# Fitting a nanobody to an AraC-family regulator

A tryptophan sits on a helix beside an exposed strand in our target, an AraC-family transcriptional regulator from Pseudomonadota. Our binder is a nanobody, numbered sequentially rather than by an antibody scheme. All structures and binding changes here are computed, with nothing measured in the lab.

Target sequence: MIPGGRCAVLRVVGNTDNLEPAALYLYRDWLPASGEEVRDFPLYCQRLAFLPEVPEHEAIAELFLPLK

Starting nanobody: QVQLVESGGGVVQPGRSLRLSCAASGSTSSIYSMGWYRQAPGKQRELVASIIIITGSTNYADSVKGRFTISRDNSKNTMYLQMNSLKPEDTAVYYCYANVPGIYDPNGNPDPAYWGQGTQVTVSS

Computed backbone of the complex, before any changes:
């Protein structure tokens, strides 16, 4: 179940190995500088474009970090 | 907010090189990744190259691998695209983009990217 409300959203393009560094970036770098507070719900991912529909370098996912 | 300004486009003969620049200003510390898209007349916009700022990881379209190199000068908040061995099919408007985390509202879904105005690259004999 995806919660409603405010989220930080970060688009990640390319290899799925890029998802973990992007998630770490949101928690470790973006969040402390943002002045925002997270909700008690984990970060989640929505994949928008994947193989075989697009080549790997055009793959698109978005990470959502729920905010208060 | 982030503003992006491209430069370096022009008209060149096949086999020559160009270097595109994209200068970022504003809230540049929030930029996660930067890159280049291109769009030829009558075609869809396509990814050319991208770089993740914190890791330095690069991503290239198959059609440009080995010919184009994306790089960044951290001290100037400027990204470059070195385009070697240019071909007529590289003719397009090249757009710089910057990907930053955006705040999603449940009543809207803002685009998390900022775009430049574009710079024309024309490769013709």
């Amino acid at each position: 179940m995806i919660p409603g409300g405010r989220c930080a959203v970060l688009r990640v393009v390319g290899n799925t190995d890029n998802l973990e560094p992007a998630a770490l970036y949101l928690y470790r770098d973006w969040l402390p500088a943002s002045g925002e507070e997270v909700r008690d719900f984990p970060l989640y991912c929505q994949r928008l474009a994947f193989l075989p529909e697009v080549p790997e370098h055009e793959a698109i996912a978005e990470l959502f970090l729920p905010l208060k | 907010q982030v503003q992006l300004v491209e430069s370096g486009g022009g008209v060149v003969q096949p086999g020559r090189s160009l270097r595109l620049s994209c200068a970022a200003s504003g809230s540049t510390s929030s930029i996660y990744s930067m890159g280049w898209y291109r769009q030829a007349p009558g075609k869809q916009r396509e990814l050319v190259a991208s770089i993740i700022i914190i890791t330095g990881s690069t991503n290239y379209a198959d059609s440009v691998k080995g010919r184009f190199t994306i790089s960044r000068d951290n001290s100037k908040n400027t990204m470059y695209l070195q385009m070697n061995s240019l071909k007529p099919e590289d003719t397009a408007v090249y757009y710089c983009y910057a990907n930053v985390p955006g705040i999603y509202d449940p009543n809207g879904n803002p685009d998390p990217a900022y775009w430049g105005q574009g710079t024309q690259v024309t490769v013709s004999s």

The binder's CDR3 loop runs along the target strand at C7 and V9 and reaches that tryptophan, W30. Each mutant is compared with the parent sequence, meaning the best design so far.

## CDR3 between helix and strand

What is your call on S30→R + I103→E + P106→Y: keep, cut or indifferent? Binder S30 makes a backbone hydrogen bond to target Y25, I103 rests against target W30 and L67, and P106 meets target G5.

Cut: predicted binding is far worse, and no reliable pose emerges. Placing a charge against two hydrophobic side chains is a plausible cost, though any of the edits could contribute.

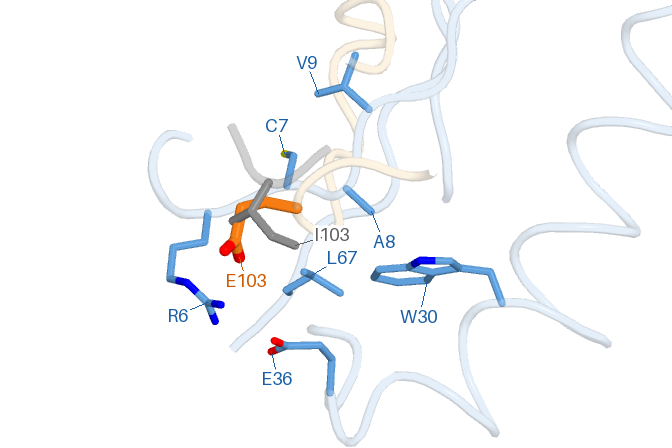
I103→E is laid onto the parent's pose, with the old side chain gray, the new one orange and target residues, including W30 and L67, blue. Here and below, any dashes link polar atoms that lie close in one sampled model; the text counts only contacts that most of the models share.

Does Y32→F + P101→H + Y104→I sacrifice binding strength? Binder Y32 touches target L10, A22 and Y25 and hydrogen-bonds to the A22 backbone. P101 nestles among target L10, Y25, L26 and W30, while Y104 lies over target C7 and V9, pairing backbones with C7.

Yes, much predicted strength is sacrificed, and the binder's placement becomes uncertain. Phenylalanine lacks the hydrogen-bonding hydroxyl, and histidine may be too large and polar for proline's pocket.

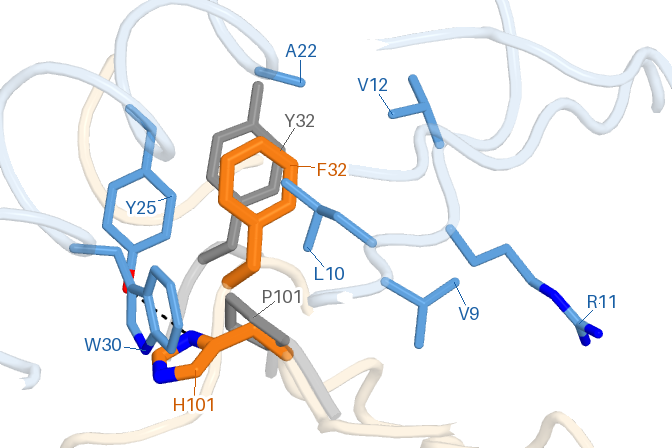
Y32→F + P101→H are shown with target L10, A22, Y25 and W30.

True or false: T55→I + P101→D changes binding very little? Binder T55 only grazes target P21, whereas P101 occupies the hydrophobic pocket.

False: modelled binding deteriorates, leaving no dependable pose. The likelier cause is aspartate, whose charge is costly to pull out of water and place among leucines.

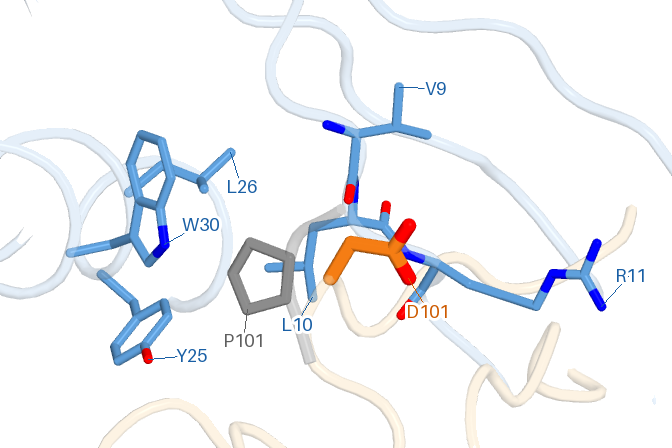
P101→D is laid onto the parent's pose among target L10, Y25, L26 and W30.

Does Y104→R + D111→S make the nanobody bind better? Binder Y104 lies along target C7 and V9, and D111 has no lasting contact.

Yes, predicted binding goes up, and both edits enter the parent sequence. R104 keeps the backbone bond to target C7, touches V9 and F64, and forms a salt bridge with E62. Elsewhere, binder D105 gains a hydrogen bond to target G5, while binder S30 loses its own to target Y25. The new charge pair probably helps, although its effect is not separated from that of D111→S.

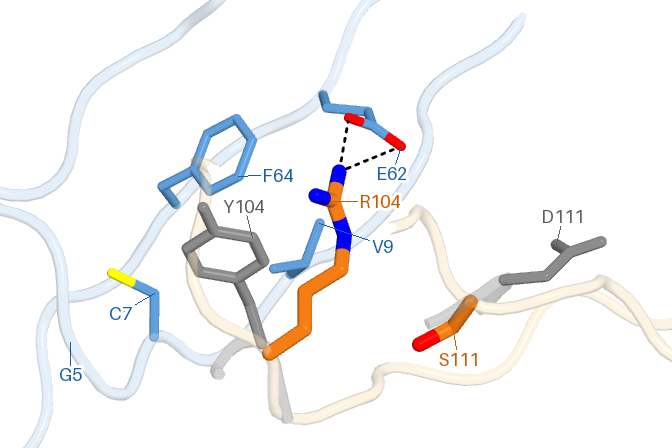
Y104→R + D111→S are shown with target C7, V9, E62 and F64.

## The helix face and its surroundings

Would S30→W be worth keeping for binding purposes? Binder S30 now only brushes target Y25.

Not especially: computed binding barely changes, so the parent sequence stays. The new tryptophan makes a backbone hydrogen bond to target Y25 and leans on target W30, A33 and S34. Added contacts evidently need not bring a better prediction.

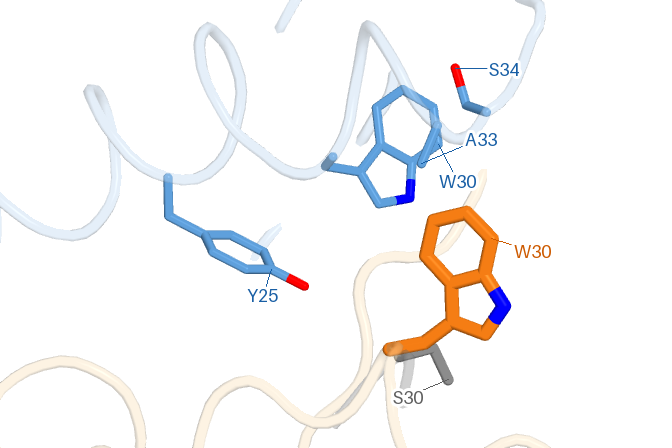
Binder S30→W appears beside target Y25, W30, A33 and S34.

Is the N59→S + P101→Y + P106→K mutant a stronger binder? Binder N59 hydrogen-bonds to the backbone of target H57, P101 contacts target L10, L26 and W30, and P106 now touches target G4, C7 and F64.

No, it is predicted to be much weaker, with no trustworthy pose. Tyrosine may overfill the pocket, and replacing both prolines may loosen the loop.

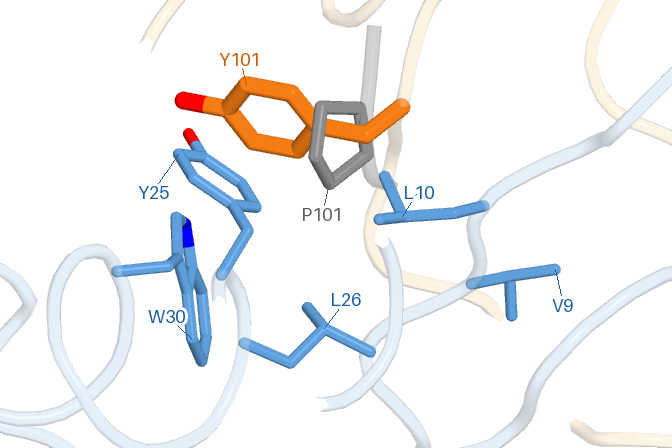
P101→Y is shown among target L10, Y25, L26 and W30.

## The strand edge and adjoining patches

Keep, cut or indifferent: where do you put G102→L + I103→W? Binder G102 pairs backbones with target V9, and I103 sits against target R6, W30, E36 and L67.

Cut: predicted binding worsens, and the docking is unresolved. Tryptophan may be too bulky for isoleucine's place, but the leucine could also be responsible.

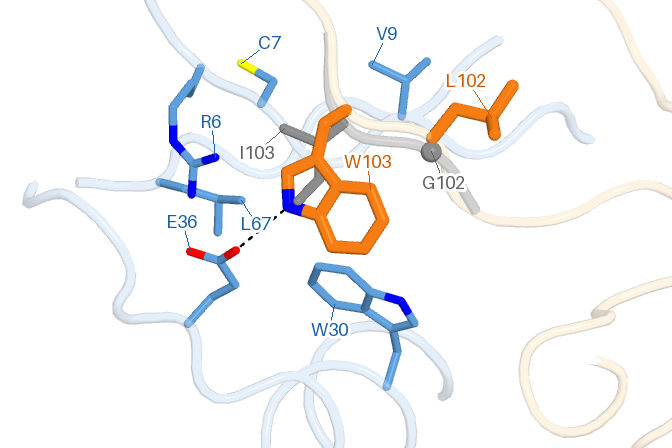
G102→L + I103→W are shown with target R6, V9, W30, E36 and L67.

Does G102→V alone cost binding strength? The glycine's one steady contact is that backbone hydrogen bond to target V9.

No, modelled strength improves, and V102 joins the parent sequence. The backbone bond persists, binder S30 regains its bond to target Y25, and R104 leaves target F64. These contacts do not readily explain the gain. Valine favors extended backbones, so it may steady the loop in a shape suited to strand pairing.

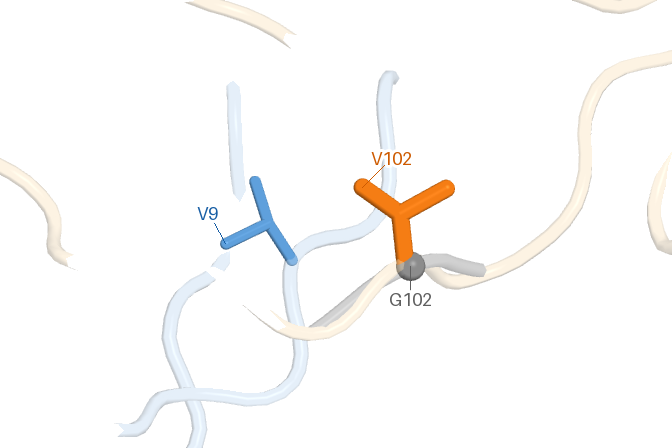
G102→V is shown opposite target V9.

True or false: S30→F + N59→Q + P101→Y leaves binding nearly unchanged? Binder S30 and N59 hydrogen-bond to target Y25 and H57 respectively, and P101 fills the pocket beside target L26.

False: predicted binding deteriorates sharply. Binder F30 finds no stable partner, and Q59 trades target H57 for G14. Y101 touches target L10 and hydrogen-bonds to W30 but loses Y25 and L26, while binder N99 loses its bond to the target R11 backbone. Both mutants carrying Y101 fare badly, suggesting that the ring cannot seat as proline does.

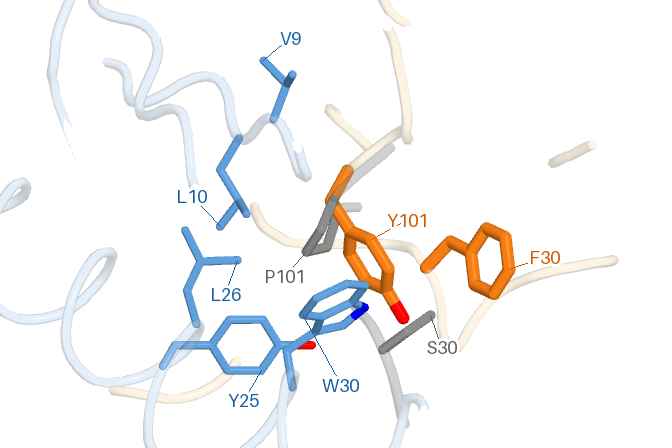
Binder S30→F + P101→Y are shown with target L10, Y25, L26 and W30.

Does N59→S + I103→N give a better hold on the target? Binder N59 bonds to target H57, and I103 covers target R6, W30, E36 and L67.

No, it is expected to bind worse. S59 scarcely reaches target H57. N103 hydrogen-bonds to target E36 but gives up the rest of the patch. Despite new contacts elsewhere, a polar bond seems poor payment for lost hydrophobic packing, and the shorter serine may add to the cost.

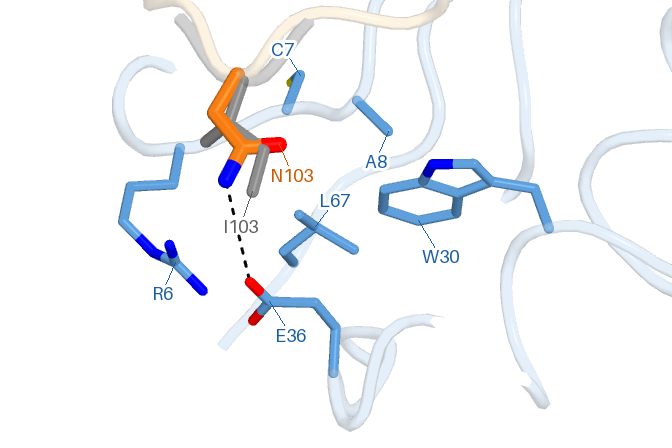
I103→N is shown with target R6, W30, E36 and L67.

## The flank around target H57 and R11

Would S29→R + N59→D + A113→I be worth adopting? Binder S29 skims target Y25, N59 bonds to the target H57 backbone, and A113 has no regular partner.

Yes, predicted binding improves, and all three edits carry forward. R29 still only skims target Y25, D59 hydrogen-bonds to target H57, and I113 now rests on target R11. Aspartate may suit the histidine, and isoleucine may cover the hydrocarbon part of the arginine, but neither can take the credit alone.

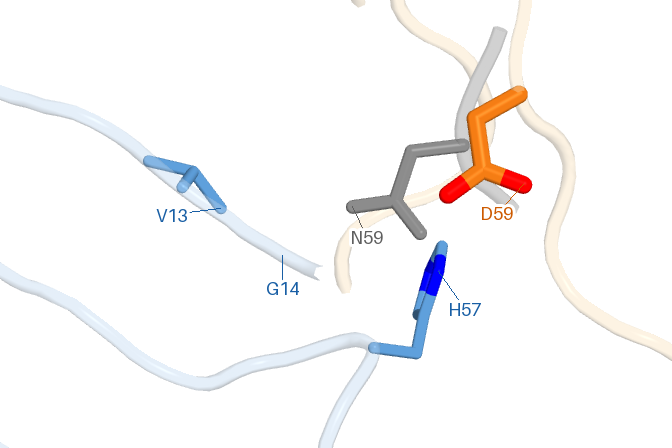
N59→D is shown near target V13, G14 and H57.

## The pocket and the neighboring strands

Is P101→V + P106→N + P112→A a stronger binder? Binder P101 touches target L10, Y25, L26 and W30, P106 meets target G4, C7 and F64, and P112 makes no consistent contact.

Yes, it is predicted to be stronger and becomes the parent sequence. V101 retains target L10, L26 and W30, while N106 and A112 make only glancing contacts. Binder D105 gains target R6, but several other interactions fade, so the contacts offer no clear explanation. Valine probably fits because it is compact and nonpolar, like proline, and the loop evidently can do without these prolines.

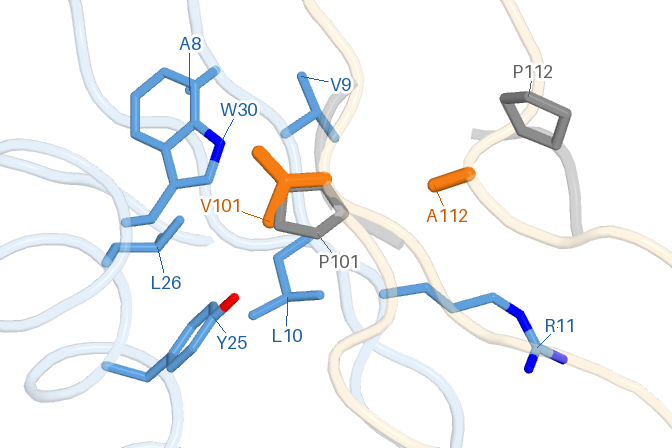
P101→V + P112→A are shown with target V9, L10, R11, L26 and W30.

What is your call on Y32→R + V101→L + R104→H: keep, cut or indifferent? Binder Y32 lies against target L10, A22 and Y25, V101 occupies the pocket, and R104 bridges to target E62.

Cut: computed binding falls steeply, and no convincing pose remains. Arginine removes an aromatic ring, leucine may crowd the pocket, and mostly neutral histidine is unlikely to preserve the salt bridge. We cannot tell which matters most.

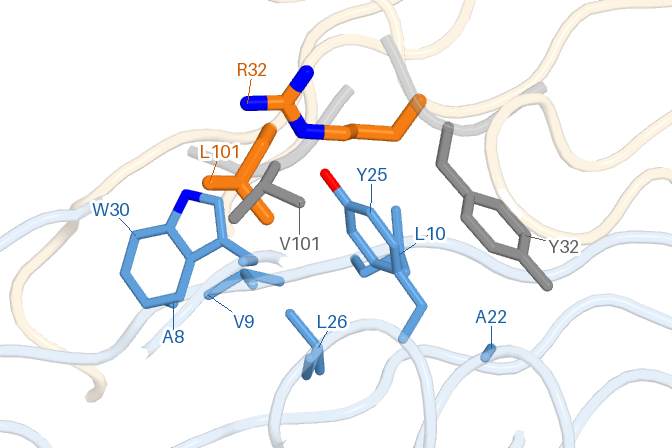
Y32→R + V101→L are shown with target L10, A22, Y25, L26 and W30.

Does N99→L + V102→K + R104→F give up binding strength? Binder N99 hydrogen-bonds to target R11, V102 pairs with target V9, and R104 engages target C7, V9 and E62.

Yes, predicted strength drops. L99 touches target R11 and V13 without the hydrogen bond. K102 and F104 keep their backbone pairing, but F104 loses both the salt bridge and the contact with target V9. The lost side-chain interactions probably matter even with the strand pairing intact.

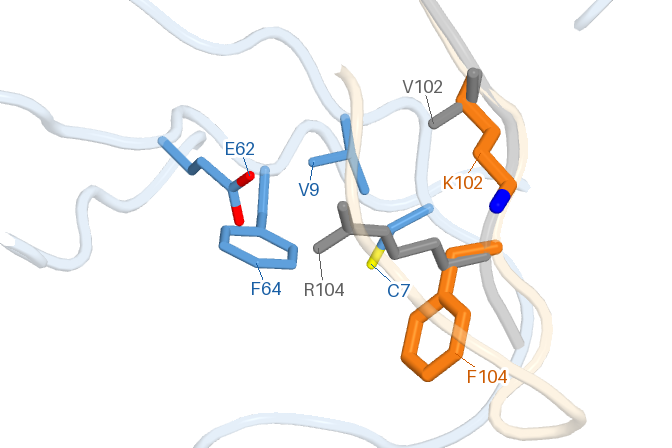
V102→K + R104→F are shown with target C7, V9, E62 and F64.

True or false: V100→I + R104→G + I113→L has little effect on binding? Binder V100 lightly touches target V9 and L10, R104 reaches across target V9 to E62, and I113 leans on target R11.

False: modelled binding is far worse. I100 stays marginal, L113 hardly meets target R11, and G104 retains only the backbone bond to target C7. Losing arginine is again a likely cause, perhaps compounded by glycine's flexibility.

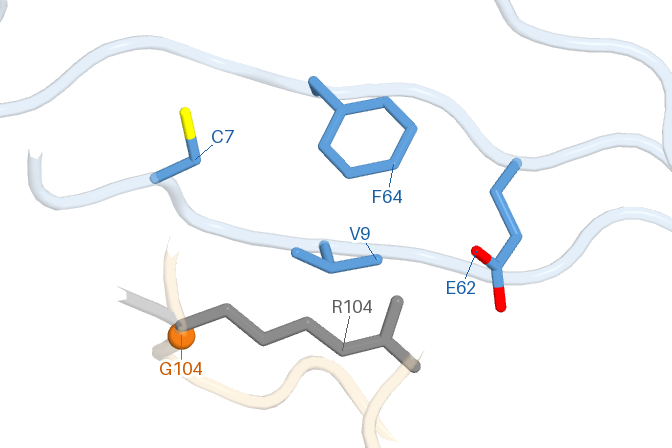
R104→G is shown with target C7, V9, E62 and F64.

Does Y32→L + I54→N + V100→M improve binding? Binder Y32 contacts target L10, A22 and Y25 and bonds to the A22 backbone. I54 rests on target Y25 and D29, and V100 grazes target V9 and L10.

No, it is predicted to bind far worse. L32 keeps the same neighbors but loses the hydrogen bond, N54 largely lets go of the helix, and M100 remains peripheral. The tyrosine hydroxyl and the isoleucine's packing may both help secure this face.

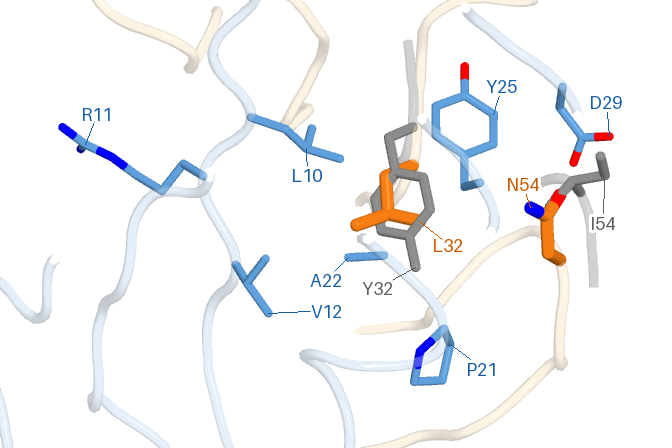
Y32→L + I54→N are shown with target L10, A22, Y25 and D29.

## What this surface asks of a binder

The best design overall carries S29→R + N59→D + P101→V + G102→V + Y104→R + P106→N + D111→S + P112→A + A113→I. It is predicted to bind far better than the start, with a confidently modelled interface.

Final nanobody: QVQLVESGGGVVQPGRSLRLSCAASGSTRSIYSMGWYRQAPGKQRELVASIIIITGSTDYADSVKGRFTISRDNSKNTMYLQMNSLKPEDTAVYYCYANVVVIRDNNGNPSAIYWGQGTQVTVSS

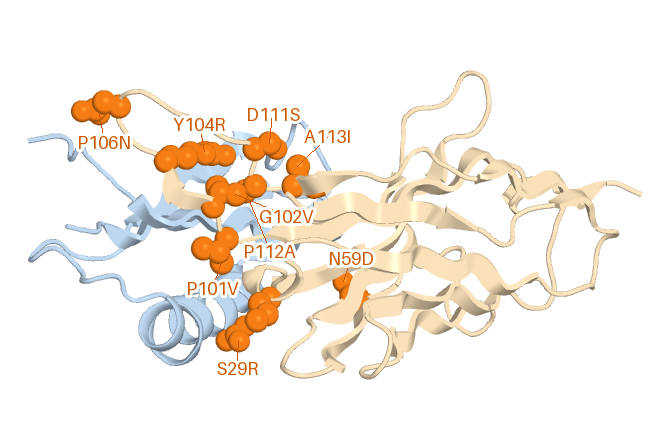
The whole final complex shows the target in pale blue, the binder in pale orange and side chains that differ from the start as orange spheres.

The predictions favor a CDR3 that pairs with target V9 and C7 through the backbones of binder positions 102 and 104. Valine at 102 is the only improvement shown in isolation, so the other preferences are inferred from combined edits. Binder position 104 does best with arginine reaching target E62. Position 101 suits a compact nonpolar side chain among target L10, L26 and W30, and 103 suits isoleucine against target R6 and L67.

Around this core, the predictions favor binder Y32, with both ring and hydroxyl, and hydrophobic I54 on the target helix, along with binder N99 and I113 at target R11. Binder D59 is less certain, since its bond to target H57 is not among the final contacts.

They argue against charged or bulky residues at binder positions 101 and 103, against giving up the salt bridge at 104, and against enlarging binder S30 merely to touch more of the target.